The binder covered a surface where helices meet a strand and the loop leading into it, on a putative quinol monooxygenase from Mangrovibacterium. The starting design was a helical minibinder of 89 residues.

Target sequence: MINVIATFAVLKEQTDCFLELAEELVNETVKEAGCIEYELIRDQDSRSVFIMVEKWESKEHLDSHSNSDHFRRIIPQISKLVEQEITVRVCNKVF

Starting binder: GEEDITPEEKEKVDAVFAEVDEEEFTAESLNPASIDEKYAEFEDVDNPKEVADYFKYKADKYLEEKPSGGIYKYLFLMNLAFAILRRNQ

Modelled complex:
Amino acid sequence: MINVIATFAVLKEQTDCFLELAEELVNETVKEAGCIEYELIRDQDSRSVFIMVEKWESKEHLDSHSNSDHFRRIIPQISKLVEQEITVRVCNKVF
Amino acid sequence: GEEDITPEEKEKVDAVFAEVDEEEFTAESLNPASIDEKYAEFEDVDNPKEVADYFKYKADKYLEEKPSGGIYKYLFLMNLAFAILRRNQ
């Protein structure tokens, strides 16, 4: 089981556009084999900061997600809406 | 400051693209530590905006030419552009 945290610091003027793209990404991703969780959450205080909280059955499933048509189509569009690095932390559950 | 990317700065960017082209990239390649490590090579560039713009231009071309398997490489290169622009004052 692989836990992933991806962080997006979105340009304040672009949050509606970001949310439209992210919703499409979530809707397609939850259909993928091995997708256990794929949820977007929003920082309560920094309202332009969003986090994708992901859980995958295996590294192979995560790799397949990265090669999916929806990921490859949507992520470049999202990358033009952020003001900082899109960071990804691939994690293992500790407890 | 300077208004154009220097040949030395171009060469540094092109070298990163050559390295990226030869390696496999995964979600782990976007870990902040990986970005920080490569960013260190660009801490002292004279023209950070122009360097970041050149990175972005080449990253877009890279994705157009290598659509299969290129998305994490594209994101890594875009992340370097953001780091150079934001961390070099």

Every structure and verdict here came from computed predictions of the interface, with no affinity measured.

In the starting model, the binder's fourth helix lay across the target's helical F71, I75 and P76 and reached its loop at V82 to I86. Alongside, binder L30 and N31 made backbone hydrogen bonds with the strand at target V88. Each variant was made from the baseline, the best design up to that point, and compared with it. Residues below are the binder's unless assigned to the target.

## Variant 1

E to L at position 28 came with Y to Q at position 74. E28 had rested against target V90, while Y74 covered target P76 and hydrogen-bonded to target S79. The result was a far poorer predicted binder. It could not be placed reliably, so neither mutation could be singled out, although losing the ring over the proline was a plausible cost.

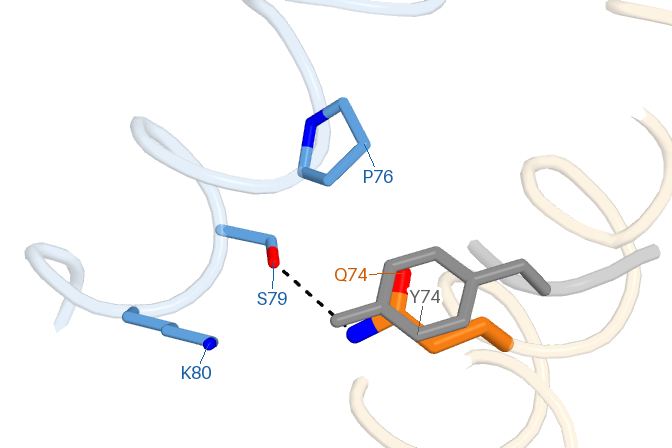
Y to Q at position 74 near target P76, S79 and K80, with the old side chain gray, the new one orange and target residues blue. Dashes in these pictures mark polar contacts in a single prediction; the text counts only contacts that most of the models share.

## Variant 2

Y to I at position 74, over target P76 and S79, was paired with A to H at position 83, which had touched target E85. This was expected to hurt badly. Again no dependable pose emerged. Branched isoleucine may have replaced a flat ring poorly, or histidine may have crowded the target loop.

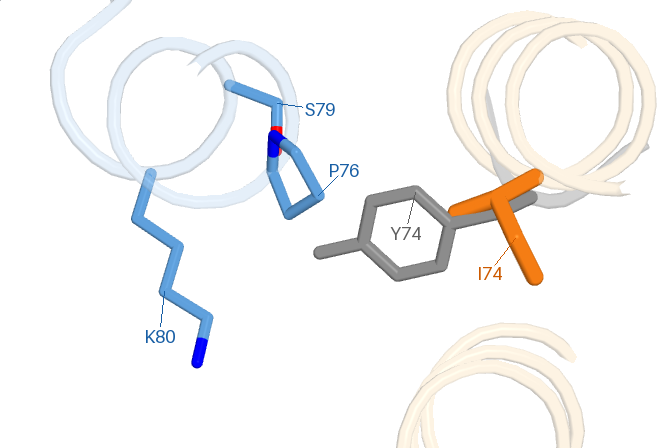
Y to I at position 74, beside target P76, S79 and K80.

## Variant 3

D to E at position 60 lengthened the salt-bridge partner of target K80, and Y to F at position 74 removed the hydroxyl bonded to target S79. Predicted binding was essentially unchanged, and the baseline stayed. E60 made no lasting contact, F74 lay against target P76 and S79, and E28 gained a salt bridge to target K59. The hydroxyl and the old bridge seemed dispensable, though the new bridge may have compensated.

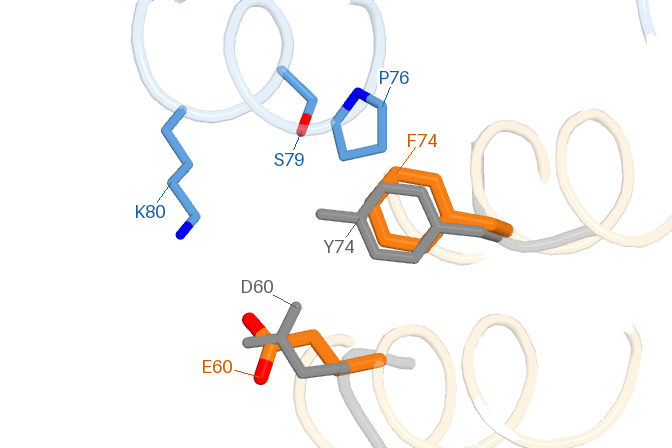
Y to F at position 74 and D to E at position 60, with target P76, S79 and K80.

## Variant 4

S to P at position 68 changed a loop residue that had only grazed target R72. This gave a better predicted binder, which became the baseline. P68 had no persistent target contact, while the distant E28 bridged to target K59. Proline restricts the backbone, so it may have steadied the loop leading into the fourth helix.

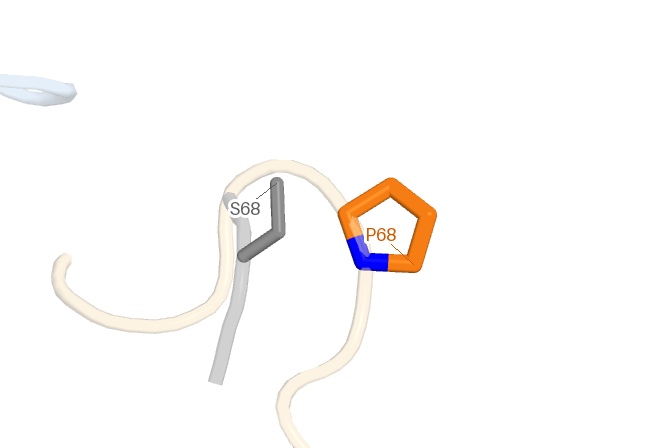
S to P at position 68, with the old binder laid onto the new pose and no target residue close enough to draw.

## Variant 5

I to K at position 71 accompanied Y to F at position 74. I71 had nestled among target F71, R72, I75 and P76, with Y74 on target P76 and S79. The pair was expected to hurt severely, and no reliable pose was found. Since F74 had been tolerated in variant 3, suspicion fell on lysine, which would put a charge on a largely hydrophobic patch beside an arginine.

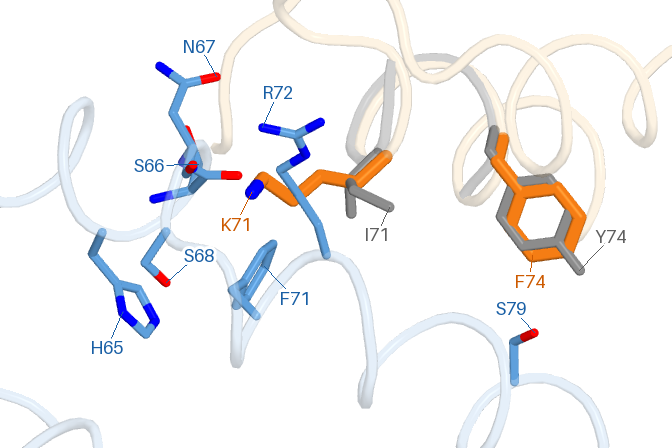
I to K at position 71 and Y to F at position 74, laid onto the earlier pose near target F71, R72 and S79.

## Variant 6

P to E at position 32 replaced a second-helix proline that sat against target T87 and R89. On its own, it made a much poorer predicted binder. E32 hardly reached target R89, and both backbone bonds to target V88 disappeared, although Y74 gained a hydrogen bond to target K80. The proline probably supplied both a snug fit and a constraint on the neighboring backbone.

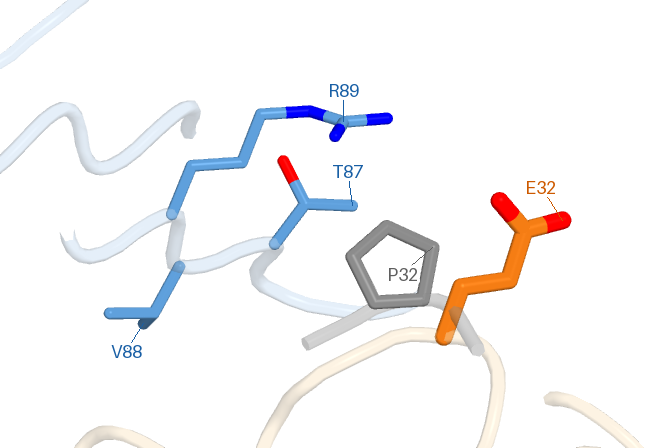
P to E at position 32, opposite target T87, V88 and R89.

## Variant 7

F to K at position 82 exchanged a ring that had spread over target V82 through E85. The mutation was expected to make little difference and was not kept. K82 lay along target V82 and Q84 and hydrogen-bonded to the backbone and side chain of target S79, which lost its bond to Y74. At this fairly polar site, new hydrogen bonds apparently offset the reduced packing.

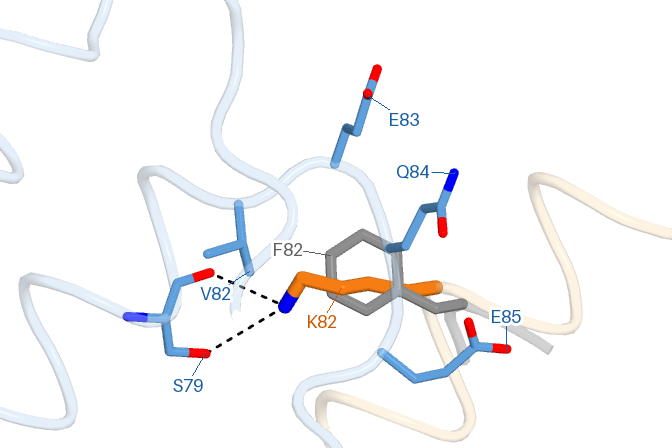
F to K at position 82, with target S79 and V82 through E85.

## Variant 8

T to G at position 26 came with G to S at position 70. T26 had brushed target D63, and G70 had no consistent partner. Together they were expected to help, and both joined P68 in the baseline. G26 made no steady contact, S70 just reached target R72, and the salt bridges to target K59 and K80 were lost. The contacts did not explain the gain; a freer loop or a firmer fourth helix might have contributed.

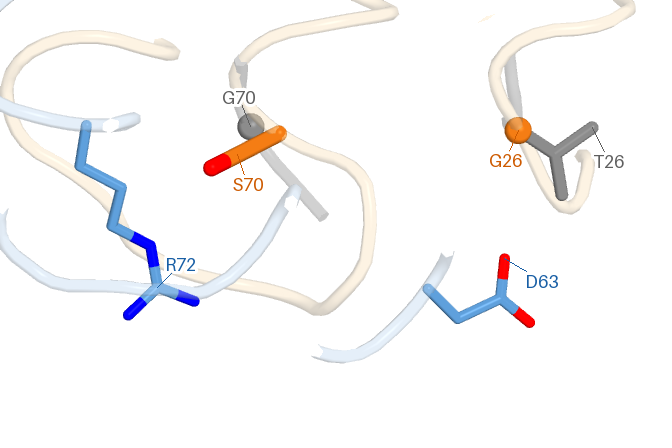
G to S at position 70 and T to G at position 26, with target D63 and R72.

## Variant 9

P to E at position 32 was tried on the new baseline, again removing the ring from target T87 and R89. It was expected to hurt, though less than before. This time E32 touched target T87 and formed a salt bridge with target R89, and the backbone bonds survived. Even a complementary charge seemed unable to replace proline's shape and rigidity.

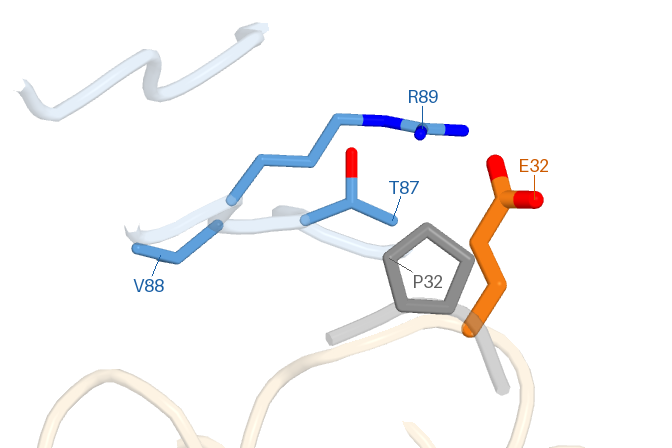
P to E at position 32, alongside target T87, V88 and R89.

## Variant 10

L to M at position 30 was combined with R to I at position 86. L30 had packed against and backbone-bonded to target V88; R86 had touched target Q84 and paired with target E85. A poorer predicted binder resulted. M30 and I86 kept their respective packing partners, but the salt bridge and both strand bonds were gone. So were P32's contact with target T87 and G69's backbone bond to target N67. Either mutation could have been responsible.

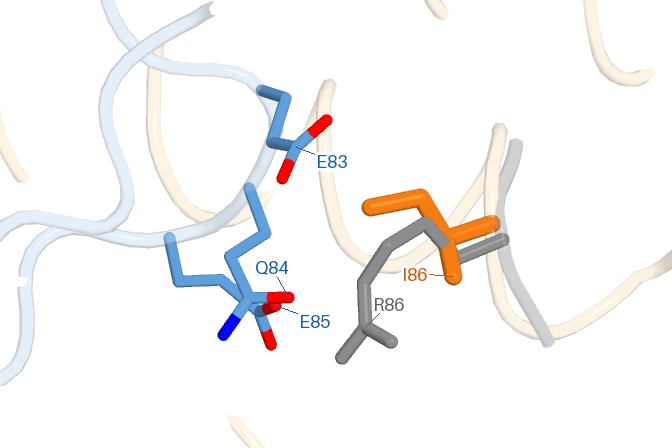
R to I at position 86, near target E83, Q84 and E85.

## Variant 11

P to E at position 32 and F to K at position 82 replaced the rings on target T87 and R89 and on the target's V82 to E85 loop. The combination was a poorer predicted binder. E32 bridged to target R89 and K82 bonded to target S79, while N31 and Y74 lost their hydrogen bonds. The earlier single mutations pointed to the missing proline as the likelier cause.

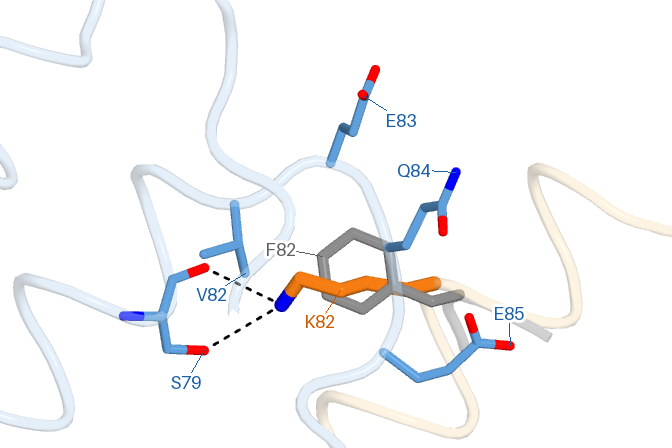
F to K at position 82, beside target S79, V82, Q84 and E85.

## Variant 12

A to F at position 27 enlarged a residue in faint contact with target L62, V88 and V90, while R to H at position 86 shortened the partner of target Q84 and E85. These were expected to hurt greatly. F27 reached target L62, S66, F71 and V90, but H86 had no stable contact and both backbone bonds to target V88 vanished. The added ring may have levered the binder loop off the strand, though the arginine's loss could also have mattered.

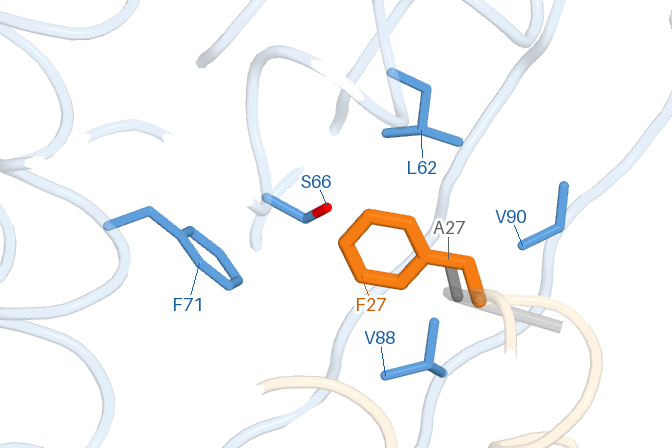
A to F at position 27, among target L62, S66, F71, V88 and V90.

## Variant 13

E to D at position 28 came with Y to F at position 72. E28 had skimmed target V90, and Y72 had leaned on target S66 and F71. Conservative as they looked, the mutations gave a far poorer predicted binder. Both new side chains kept those partners, yet the two strand bonds and R86's bridge to target E85 were lost. The local contacts offered no clear explanation.

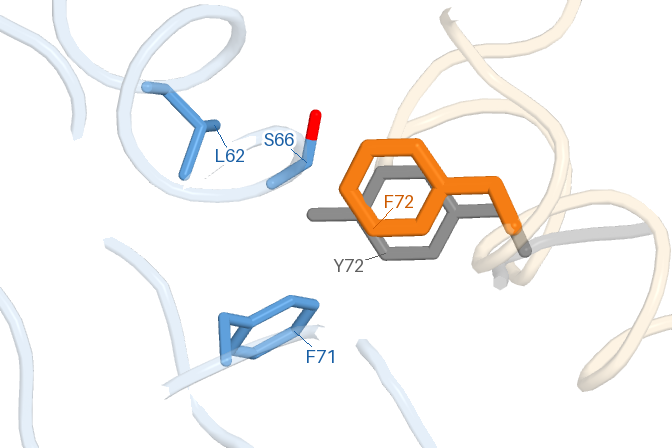
Y to F at position 72, with target L62, S66 and F71.

## Variant 14

I to V at position 35 trimmed a residue at the fringe of target T87. N to L at position 79 replaced an amide that had touched target E85 and bonded to the backbone of target I86. The variant was a much poorer predicted binder. V35 made no regular contact, L79 merely rested on target I86, and both bonds to target V88 went. Leucine's side chain cannot hydrogen-bond, which may have loosened the adjoining strand contact, though its effect was not isolated.

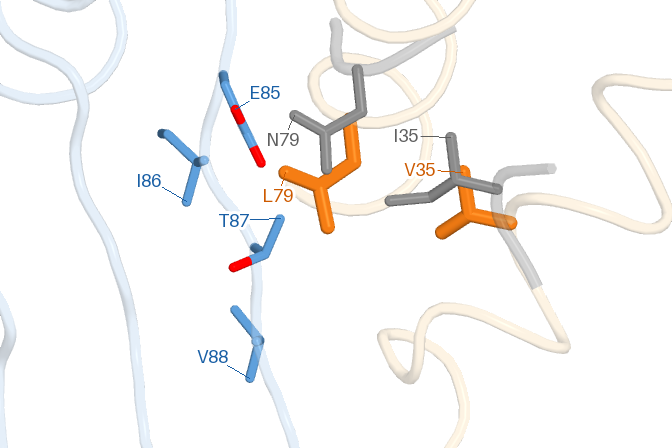
N to L at position 79 and I to V at position 35, with target E85 through V88.

## Variant 15

P to N at position 32 was joined by G to Y at position 69. P32 had lain on target T87 and R89, and G69's backbone had bonded to target N67. The changes were expected to hurt substantially. Y69 packed against and backbone-bonded to target R72, but N32 scarcely met the strand, and both bonds to target V88 were lost. That fitted the earlier proline replacements, without clearing the tyrosine.

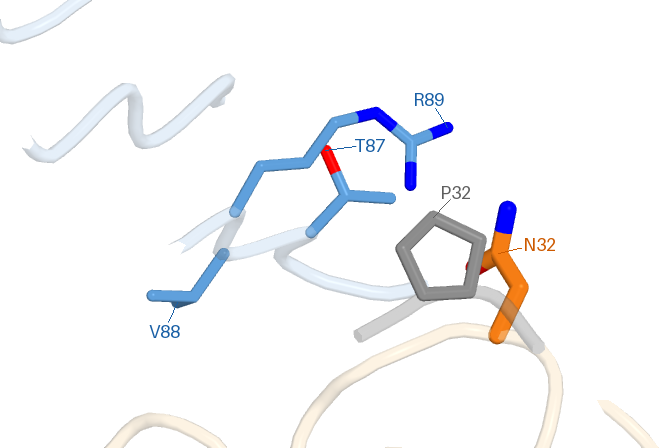
P to N at position 32, facing target T87, V88 and R89.

## Variant 16

L to M at position 30 and N to T at position 31 changed both residues whose backbones bonded to target V88. This produced a far poorer predicted binder. M30 still lay against that valine and T31 grazed it, but neither bond remained. Side chains influence backbone geometry, and these presumably favored a shape that paired less well with the strand.

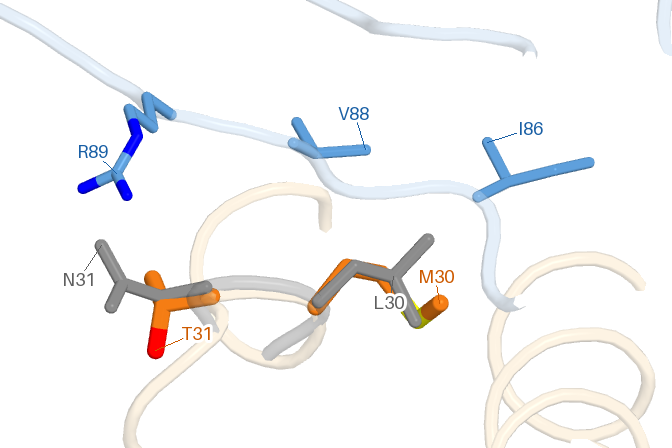
L to M at position 30 and N to T at position 31, with target I86, V88 and R89.

## The final design

The best design was variant 8, a far better predicted binder than the start, with a confidently modelled interface. It carried T to G at position 26, S to P at position 68 and G to S at position 70.

Final binder: GEEDITPEEKEKVDAVFAEVDEEEFGAESLNPASIDEKYAEFEDVDNPKEVADYFKYKADKYLEEKPPGSIYKYLFLMNLAFAILRRNQ

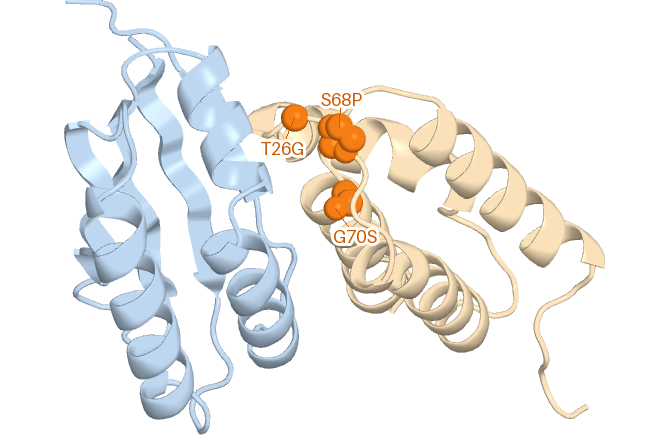
The whole final complex, with the target pale blue, the binder pale orange and side chains that differ from the start as orange spheres.

The predictions favored keeping the central contacts and adjusting residues around them, where the gains may have come from backbone shape. Along the target strand, they favored L30 and N31 bonded to target V88, followed by proline at position 32. One or both bonds disappeared in most poorer variants that could be placed. Over the target's helical patch, the favored design presented hydrophobic L63, I71 and L75, with aromatic rings at positions 72 and 74. At the target loop, it used the amide of N79 for the backbone of target I86, and R86 and R87 for the charge of target E85, while position 82 accepted phenylalanine or lysine.

The clearest thing to avoid was replacing P32, even in exchange for a salt bridge. With less certainty, because the mutations came in pairs, the predictions also argued against charge at position 71, a nonaromatic residue at 74, bulk at 27, methionine at 30, and giving up N79 or R86.